Mutating a minibinder against exonuclease V subunit gamma

The target, exonuclease V subunit gamma from Burkholderiaceae (possibly a single domain of it): MSGVFLSVPVALHVAYMMPAYPNAPESLLAKVQRMKVRKGDVWRYSRPKVVFFESLNALEIRAQCTLIREKVARCLQHPECTVIRARYGLLEYEDVNGERRFAFSHDLADAFDALSQWLAPSFDRLDADVRRLLVAYAFTDSRRTKITLRRIAAEHGHSHVYYHHYYHAIDERLTAVEVRALDLLTPLLADRGTCNGEPVVEVVTS

The starting design, a 76-residue minibinder: MKTIEELKKKYPSKSKPSGKEVYKIEAAGGGAVEVEKEGKLYSAYFRMPNGKKLYFMSIDEEDVVEVVEHYLKKME

Predicted complex (target, then binder):
């Protein structure tokens, strides 16, 4: 049985992009639906820019996206649900004085803050503002947000290498959580035919 | 406009700070902006008149002020 989406990461990309593209042509949605996402690398390069579906109407696609977001919100615990929101939450942008700026939703901002707080006991030597910046850096495109390790170093008094070390430690922790979140979602989304995958007993924790 | 002090002069606030809040501006029509500083990190929380909620962060004061002014004009 083929699911609506080729994989869990593709389903998540579409689910969190759909509210921003209510009128997107179906062909781009289908293209994103068929996007192949490699395990182990999904967190690095997985944000598709354009989404279309060819085989479903817009209302059906939106219904699937709502169900996916509900599964993340209701069936995963923090930090797993939070990493999914951080990884797949869409950046918005605006032309400001001839330059594109990226903004986040409050949901994405809350996710970054919650992950920073979750990381705090393991990274108590980092100031809270630096830790929050490194979390944002792990999930965003530095060319568009202007958050870079060199800028952080210039403002916070340690070398670029120092912050590079902490970034990698933080990113490793967040990646482990993301992998676990994707593994938990696989049976949940396969159960409804949303994604290709093997059916399993649904695991819900509270 | 390059500093939060210049922003305060152009858009006087009538709200008190909350938490790490540095400065809050309420616009006509129900829009609002809250600018927060934590260490050297600036955060701006926008509530647009249509209910849309946006967040912007920067380590550059001029950058955050520029974006805040842009959205205040859109809230008019």
């Amino acid at each position: 049985m083929s699911g609506v989406f080729l994989s869990v990461p593709v389903a998540l990309h579409v689910a969190y992009m759909m509210p921003a593209y209510p009128n997107a042509p179906e062909s781009l949605l289908a293209k994103v639906q068929r996007m192949k996402v490699r395990k182990g690398d999904v967190w690095r390069y997985s944000r598709p820019k354009v989404v279309f579906f060819e085989s479903l109407n817009a209302l059906e696609i939106r219904a699937q996206c709502t169900l996916i977001r509900e599964k993340v919100a209701r069936c995963l615990q923090h930090p797993e649900c939070t990493v999914i929101r951080a990884r797949y939450g869409l950046l918005e942008y605006e032309d400001v004085n001839g330059e594109r700026r990226f903004a986040f939703s409050h949901d994405l901002a809350d996710a970054f803050d919650a992950l920073s707080q979750w990381l705090a006991p393991s990274f108590d030597r980092l100031d809270a503002d630096v830790r929050r910046l490194l979390v944002a850096y792990a999930f965003t495109d530095s060319r568009r947000t202007k958050i870079t390790l060199r800028r952080i170093a210039a403002e916070h008094g340690h070398s670029h290498v120092y912050y590079h070390h902490y970034y990698h430690a933080i990113d490793e922790r967040l990646t482990a959580v993301e992998v676990r979140a994707l593994d938990l979602l696989t049976p949940l989304l396969a159960d409804r035919g949303t994604c290709n995958g093997e059916p399993v007993v649904e695991v819900v924790t509270s | 406009m390059k500093t939060i002090e210049e922003l305060k002069k152009k858009y006087p606030s009538k709200s008190k700070p909350s938490g790490k809040e540095v400065y809050k501006i309420e616009a006509a029509g129900g829009g609002a902006v809250e600018v927060e500083k934590e260490g050297k990190l600036y955060s701006a929380y926008f509530r647009m008149p249509n209910g849309k909620k946006l967040y912007f962060m920067s380590i550059d004061e001029e950058d955050v002020v520029e974006v805040v002014e842009h959205y205040l004009k859109k809230m008019e």

The site combines target strands, which carry E92, E94, V96, R101 and F104, with helices bearing H106, R132, L133 and R151. The binder's fourth strand pairs with the target backbone at F104, its second helix lies over E94 and V96, and its loops reach toward R151 and E155. Every mutation is in the binder, and every residue numbered 92 or higher belongs to the target. All structures and binding effects here are computed, and only experiments could confirm them.

Round 1. With V33I and I59L introduced, the predicted affinity for the target falls. V33, in the second strand, has no stable target contact, while the loop residue I59 rests against target L133 and R151. The variant cannot be placed reliably on the target. Leucine branches differently from isoleucine and may fit that patch less well, though V33I could also disturb the binder's fold. The starting design remains the running best.

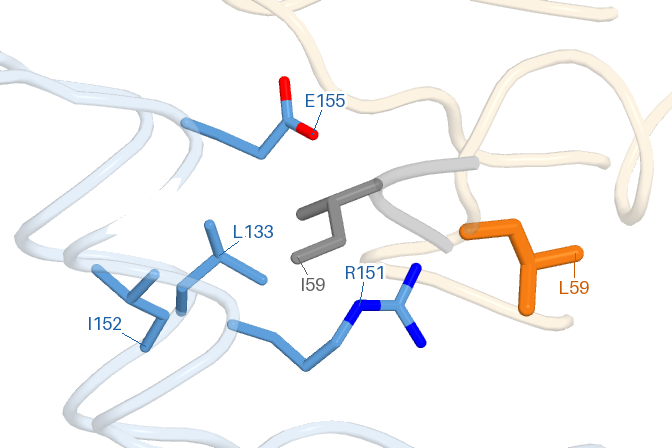
I59L, overlaid on the earlier pose, with the old side chain in gray, the new one in orange and target L133, R151, I152 and E155 in blue. Only one of the repeated predictions is pictured each time, with dashes for its possible hydrogen bonds; only those that persist from model to model count as bonds in the text.

Round 2. Binding under Y45D is predicted to be impaired. Y45, in the third strand, lays its ring against target H106, and with aspartate there no dependable pose emerges. A short, charged side chain probably cannot replace that broad packing surface, and tyrosine stays.

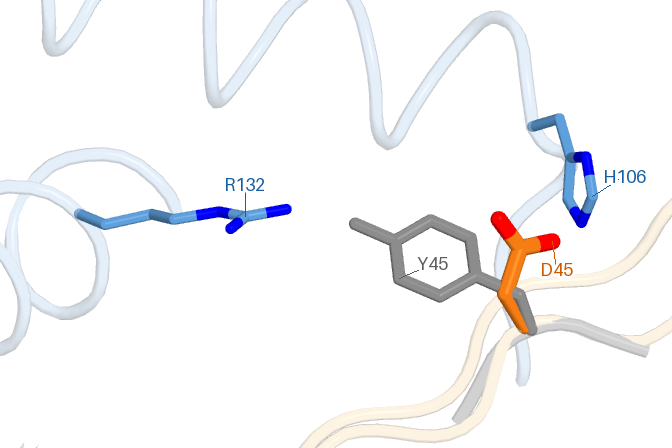
Y45D, overlaid on the earlier pose, beside target H106 and R132.

Round 3. Y55Q yields a binder expected to grip the target less firmly than the running best. Y55, in the fourth strand, pairs backbone to backbone with target F104, packs against F104 and A109, and hydrogen bonds to R132. The variant's placement is uncertain. Glutamine could in principle keep the backbone bond, so the missing ring is the likelier cause. The mutation is dropped.

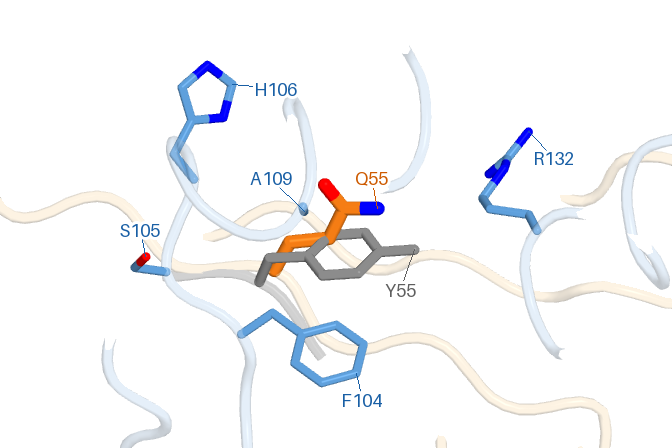
Y55Q among target F104, S105, H106, A109 and R132.

Round 4. The variant carrying K40Q and M57L shows a computed loss in affinity. From its loop, K40 hydrogen bonds to target D129 and E155 and lies against E155 and H156. M57, in the fourth strand, meets the hydrophobic F104, A136 and I147. No clear pose is found for the variant. Losing the lysine's charge or trading flexible methionine for branched leucine could each be responsible, and neither mutation is kept.

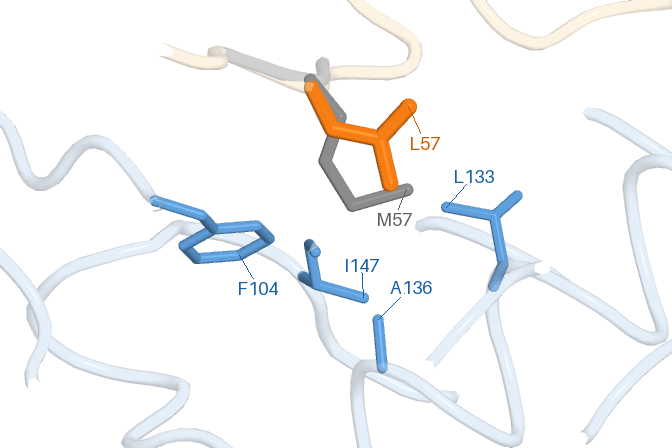
M57L, overlaid on the earlier pose, with target F104, L133, A136 and I147.

Round 5. After K52T, the binder is predicted to hold the target more loosely than the running best does. K52, in the fourth strand, forms a salt bridge with target E92. Threonine's contacts are unresolved, but it is short and neutral, so the loss of that charge pair is a plausible explanation. Lysine is retained.

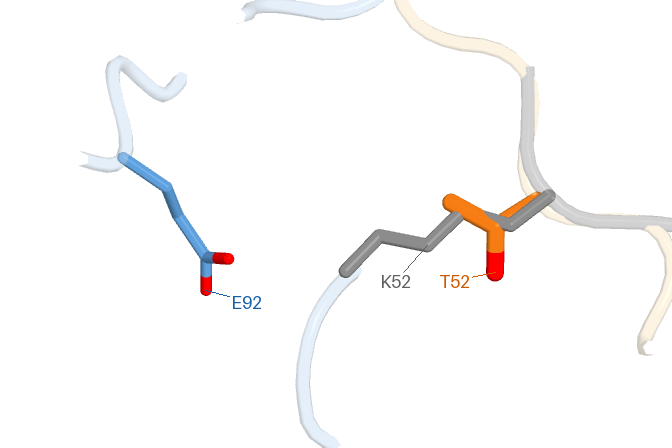
K52T next to target E92.

Round 6. With H70Y introduced, modelled affinity drops. H70 sits in the second helix against target E94 and V96, and the variant has no well-defined position on the target. The larger tyrosine ring may be hard to accommodate against this strand, and the running best is unchanged.

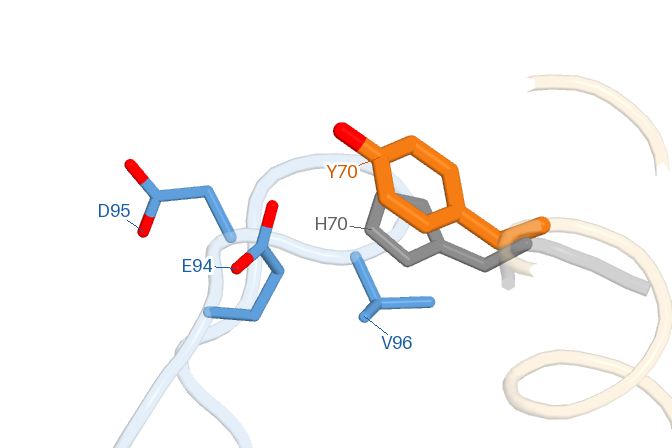
H70Y, overlaid on the earlier pose, facing target E94, D95 and V96.

Round 7. Under E38V and D60H, predicted binding is weakened. E38, in the second strand, only grazes target A128, D129 and R132, whereas the loop residue D60 makes a salt bridge with R151. The new contacts cannot be read with confidence. Each mutation removes a negative charge near a target arginine, which may explain the result without showing which matters more. Both are discarded.

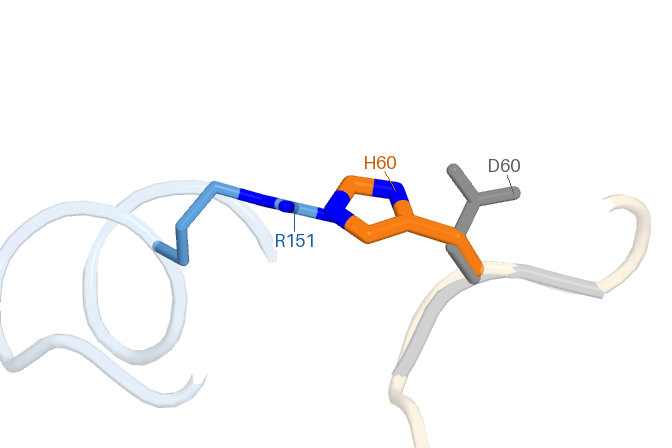
D60H, overlaid on the earlier pose, near target R151.

Round 8. Y45I with K52H yields a binder that, in the calculation, grips less firmly than the running best. No reliable pose is obtained, but isoleucine offers target H106 no ring, and histidine, being mostly neutral, is a poor substitute for lysine opposite E92. This agrees with the single mutations at these positions, and the pair is set aside.

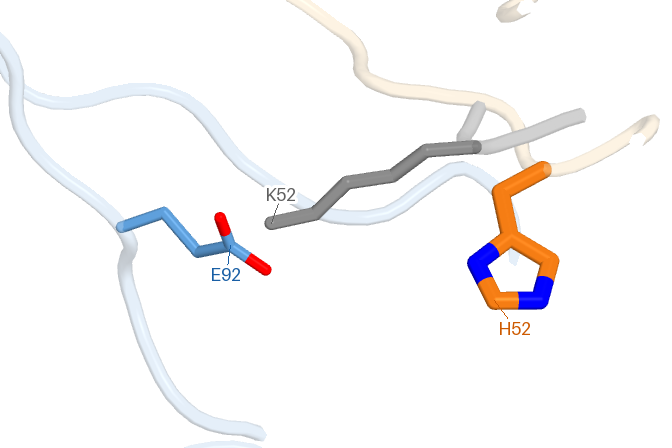
K52H, overlaid on the earlier pose, opposite target E92.

Round 9. The variant with K53R and F56R registers a predicted loss in affinity. Both positions lie in the fourth strand, where K53 leans on target H106 and F56 just brushes R101 and F102. How the variant would dock is unclear. An arginine at 56 might be repelled by R101, or the bulkier tip of R53 might sit badly on H106. Neither is carried forward.

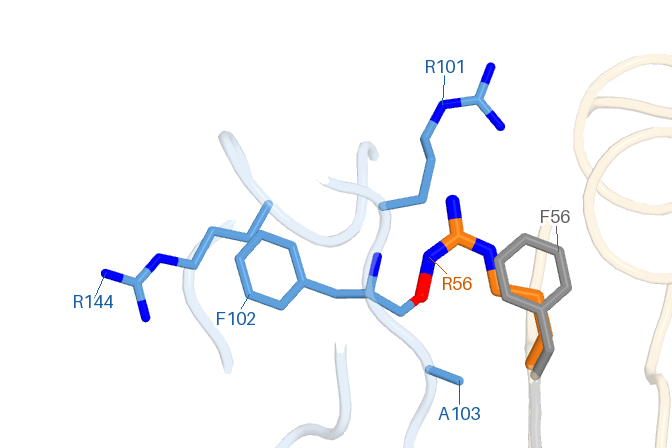
F56R with target R101, F102, A103 and R144.

Round 10. After I59L and H70Y together, the binder's expected hold is looser than that of the running best. Without a trustworthy pose, it is unknown whether position 59 still meets target L133 and R151, or position 70 still meets E94 and V96. H70Y is unfavorable alone, so this round says little about leucine at 59. The starting design stays in place.

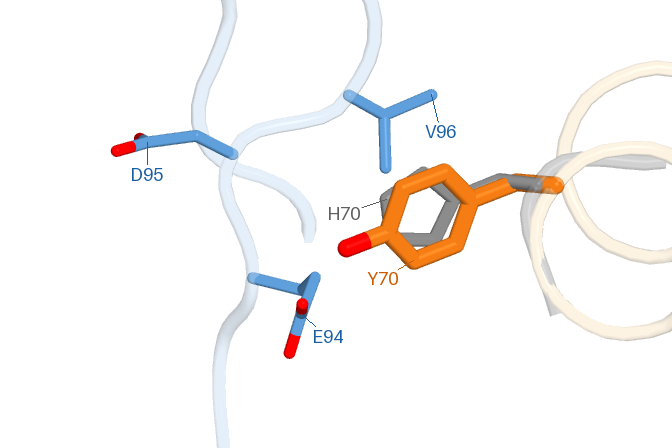
H70Y from the double variant, overlaid on the earlier pose, with target E94, D95 and V96.

Round 11. With R47Y introduced, predicted affinity rises. R47, in the third strand, makes no lasting contact with the target, but Y47 packs against H106. A flat aromatic ring is a good partner for a histidine ring, and this added packing probably accounts for the gain. The R47Y variant becomes the running best.

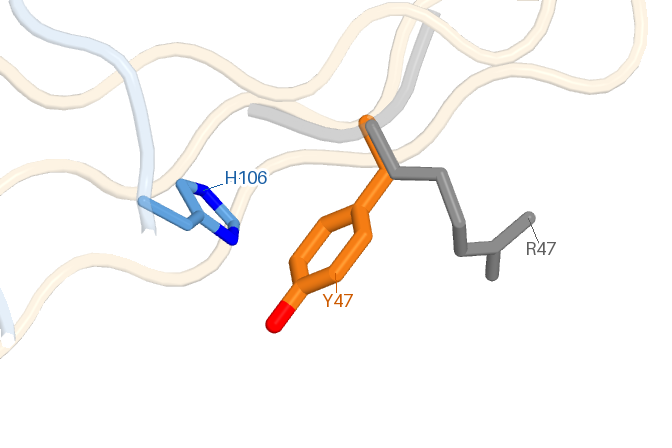
R47Y beside target H106.

Round 12. Binding under L41I is computed to be severely impaired. In the running best, L41 extends from the third strand to pack against target R132, while the variant finds no convincing pose. The two side chains are equal in size and similarly hydrophobic, which points to shape: isoleucine branches closer to the backbone and may not reach the same surface. Leucine stays.

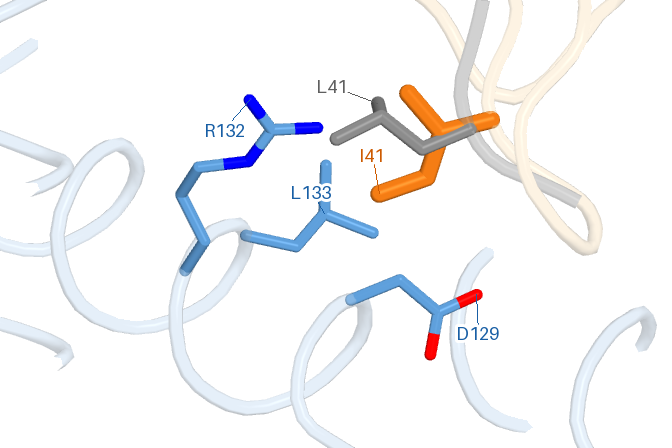
L41I with target D129, R132 and L133.

Round 13. E21F with E66S yields a binder predicted to grip the target far more firmly than the running best. Loop position 21 has no persistent target contact before or after. In the second helix, E66 packs against target V96, hydrogen bonds to N97 and forms a salt bridge with R101, whereas S66 makes only a backbone hydrogen bond to N97. Elsewhere, K40 gains a salt bridge with target E155, K52 gains one with E94, and F46 gains a backbone hydrogen bond to H106. Meanwhile Y55 loses its hydrogen bond to R132, M57 its packing against F104, and Y71 its packing against E94. The contacts at the mutated positions do not explain the gain. The smaller serine may let the whole interface settle differently, but neither mutation is tested alone. Both join R47Y in the running best.

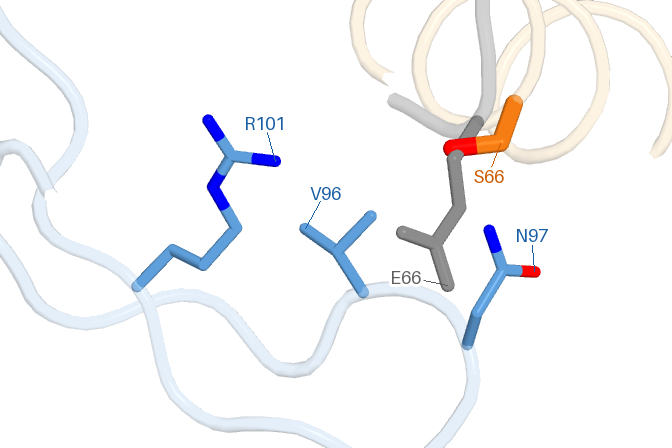
E66S near target V96, N97 and R101.

Round 14. The variant adding E38F and F56P shows a large loss in modelled affinity. In the running best, E38 now forms a salt bridge with target R132, and F56 nestles against E94, V96, R101 and A103. The variant cannot be positioned with any certainty. Phenylalanine at 38 removes the charge, while proline at 56 removes the ring and may distort the strand that pairs with the target. Both are rejected.

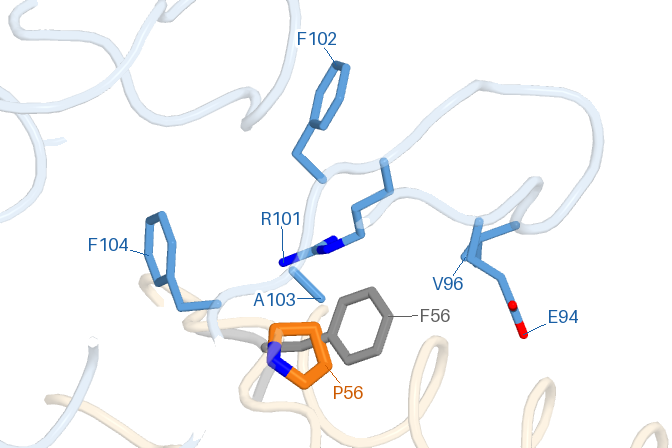
F56P among target E94, V96, R101, F102, A103 and F104.

Round 15. After K40R and M57Y, the binder is expected to hold on far more loosely than the running best does. K40 combines its salt bridge to target E155 with hydrogen bonds and packing, and M57 now lies against L133, A136 and I147. The new contacts are undetermined. Tyrosine may be too bulky and rigid for that hydrophobic patch, and arginine, though still positive, may not reproduce lysine's geometry. The running best stands.

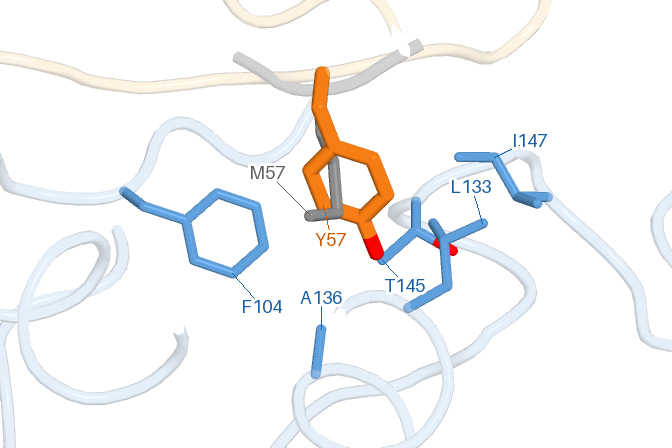
M57Y, overlaid on the earlier pose, with target F104, L133, A136, T145 and I147.

The best design overall carries E21F, R47Y and E66S. It is predicted to bind far better than the start, and its interface is modelled with confidence.

Its sequence: MKTIEELKKKYPSKSKPSGKFVYKIEAAGGGAVEVEKEGKLYSAYFYMPNGKKLYFMSIDEEDVVSVVEHYLKKME

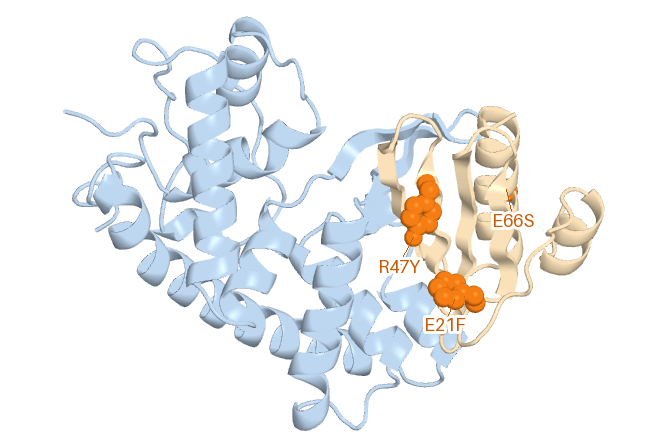
The final complex, with the target in pale blue, the binder in pale orange and the side chains that differ from the start as orange spheres.

Against this target, the predictions favor a binder whose fourth strand pairs with target F104 and which brings aromatic rings to the surface around F104 and H106. Single mutations support tyrosine at binder positions 45, 47 and 55. They also favor leucine at 41 against target R132, a long positive side chain at 52 facing E92 and E94, and histidine over tyrosine at 70 beside V96.

Other preferences rest on modelled contacts or paired mutations and are less certain. Binder F56, M57 and I59 supply hydrophobic packing, from target V96 and A103 across to L133 and I147. Charges are matched, with binder E36 and E38 facing target R132, D63 facing R101, and K40 facing E155. Serine at 66 is favored in combination with phenylalanine at 21, even at the cost of a salt bridge. The predictions argue against removing the interface tyrosines, shortening and neutralizing K52, or changing the branching at 41, and more tentatively against proline or arginine at 56 and leucine or tyrosine at 57.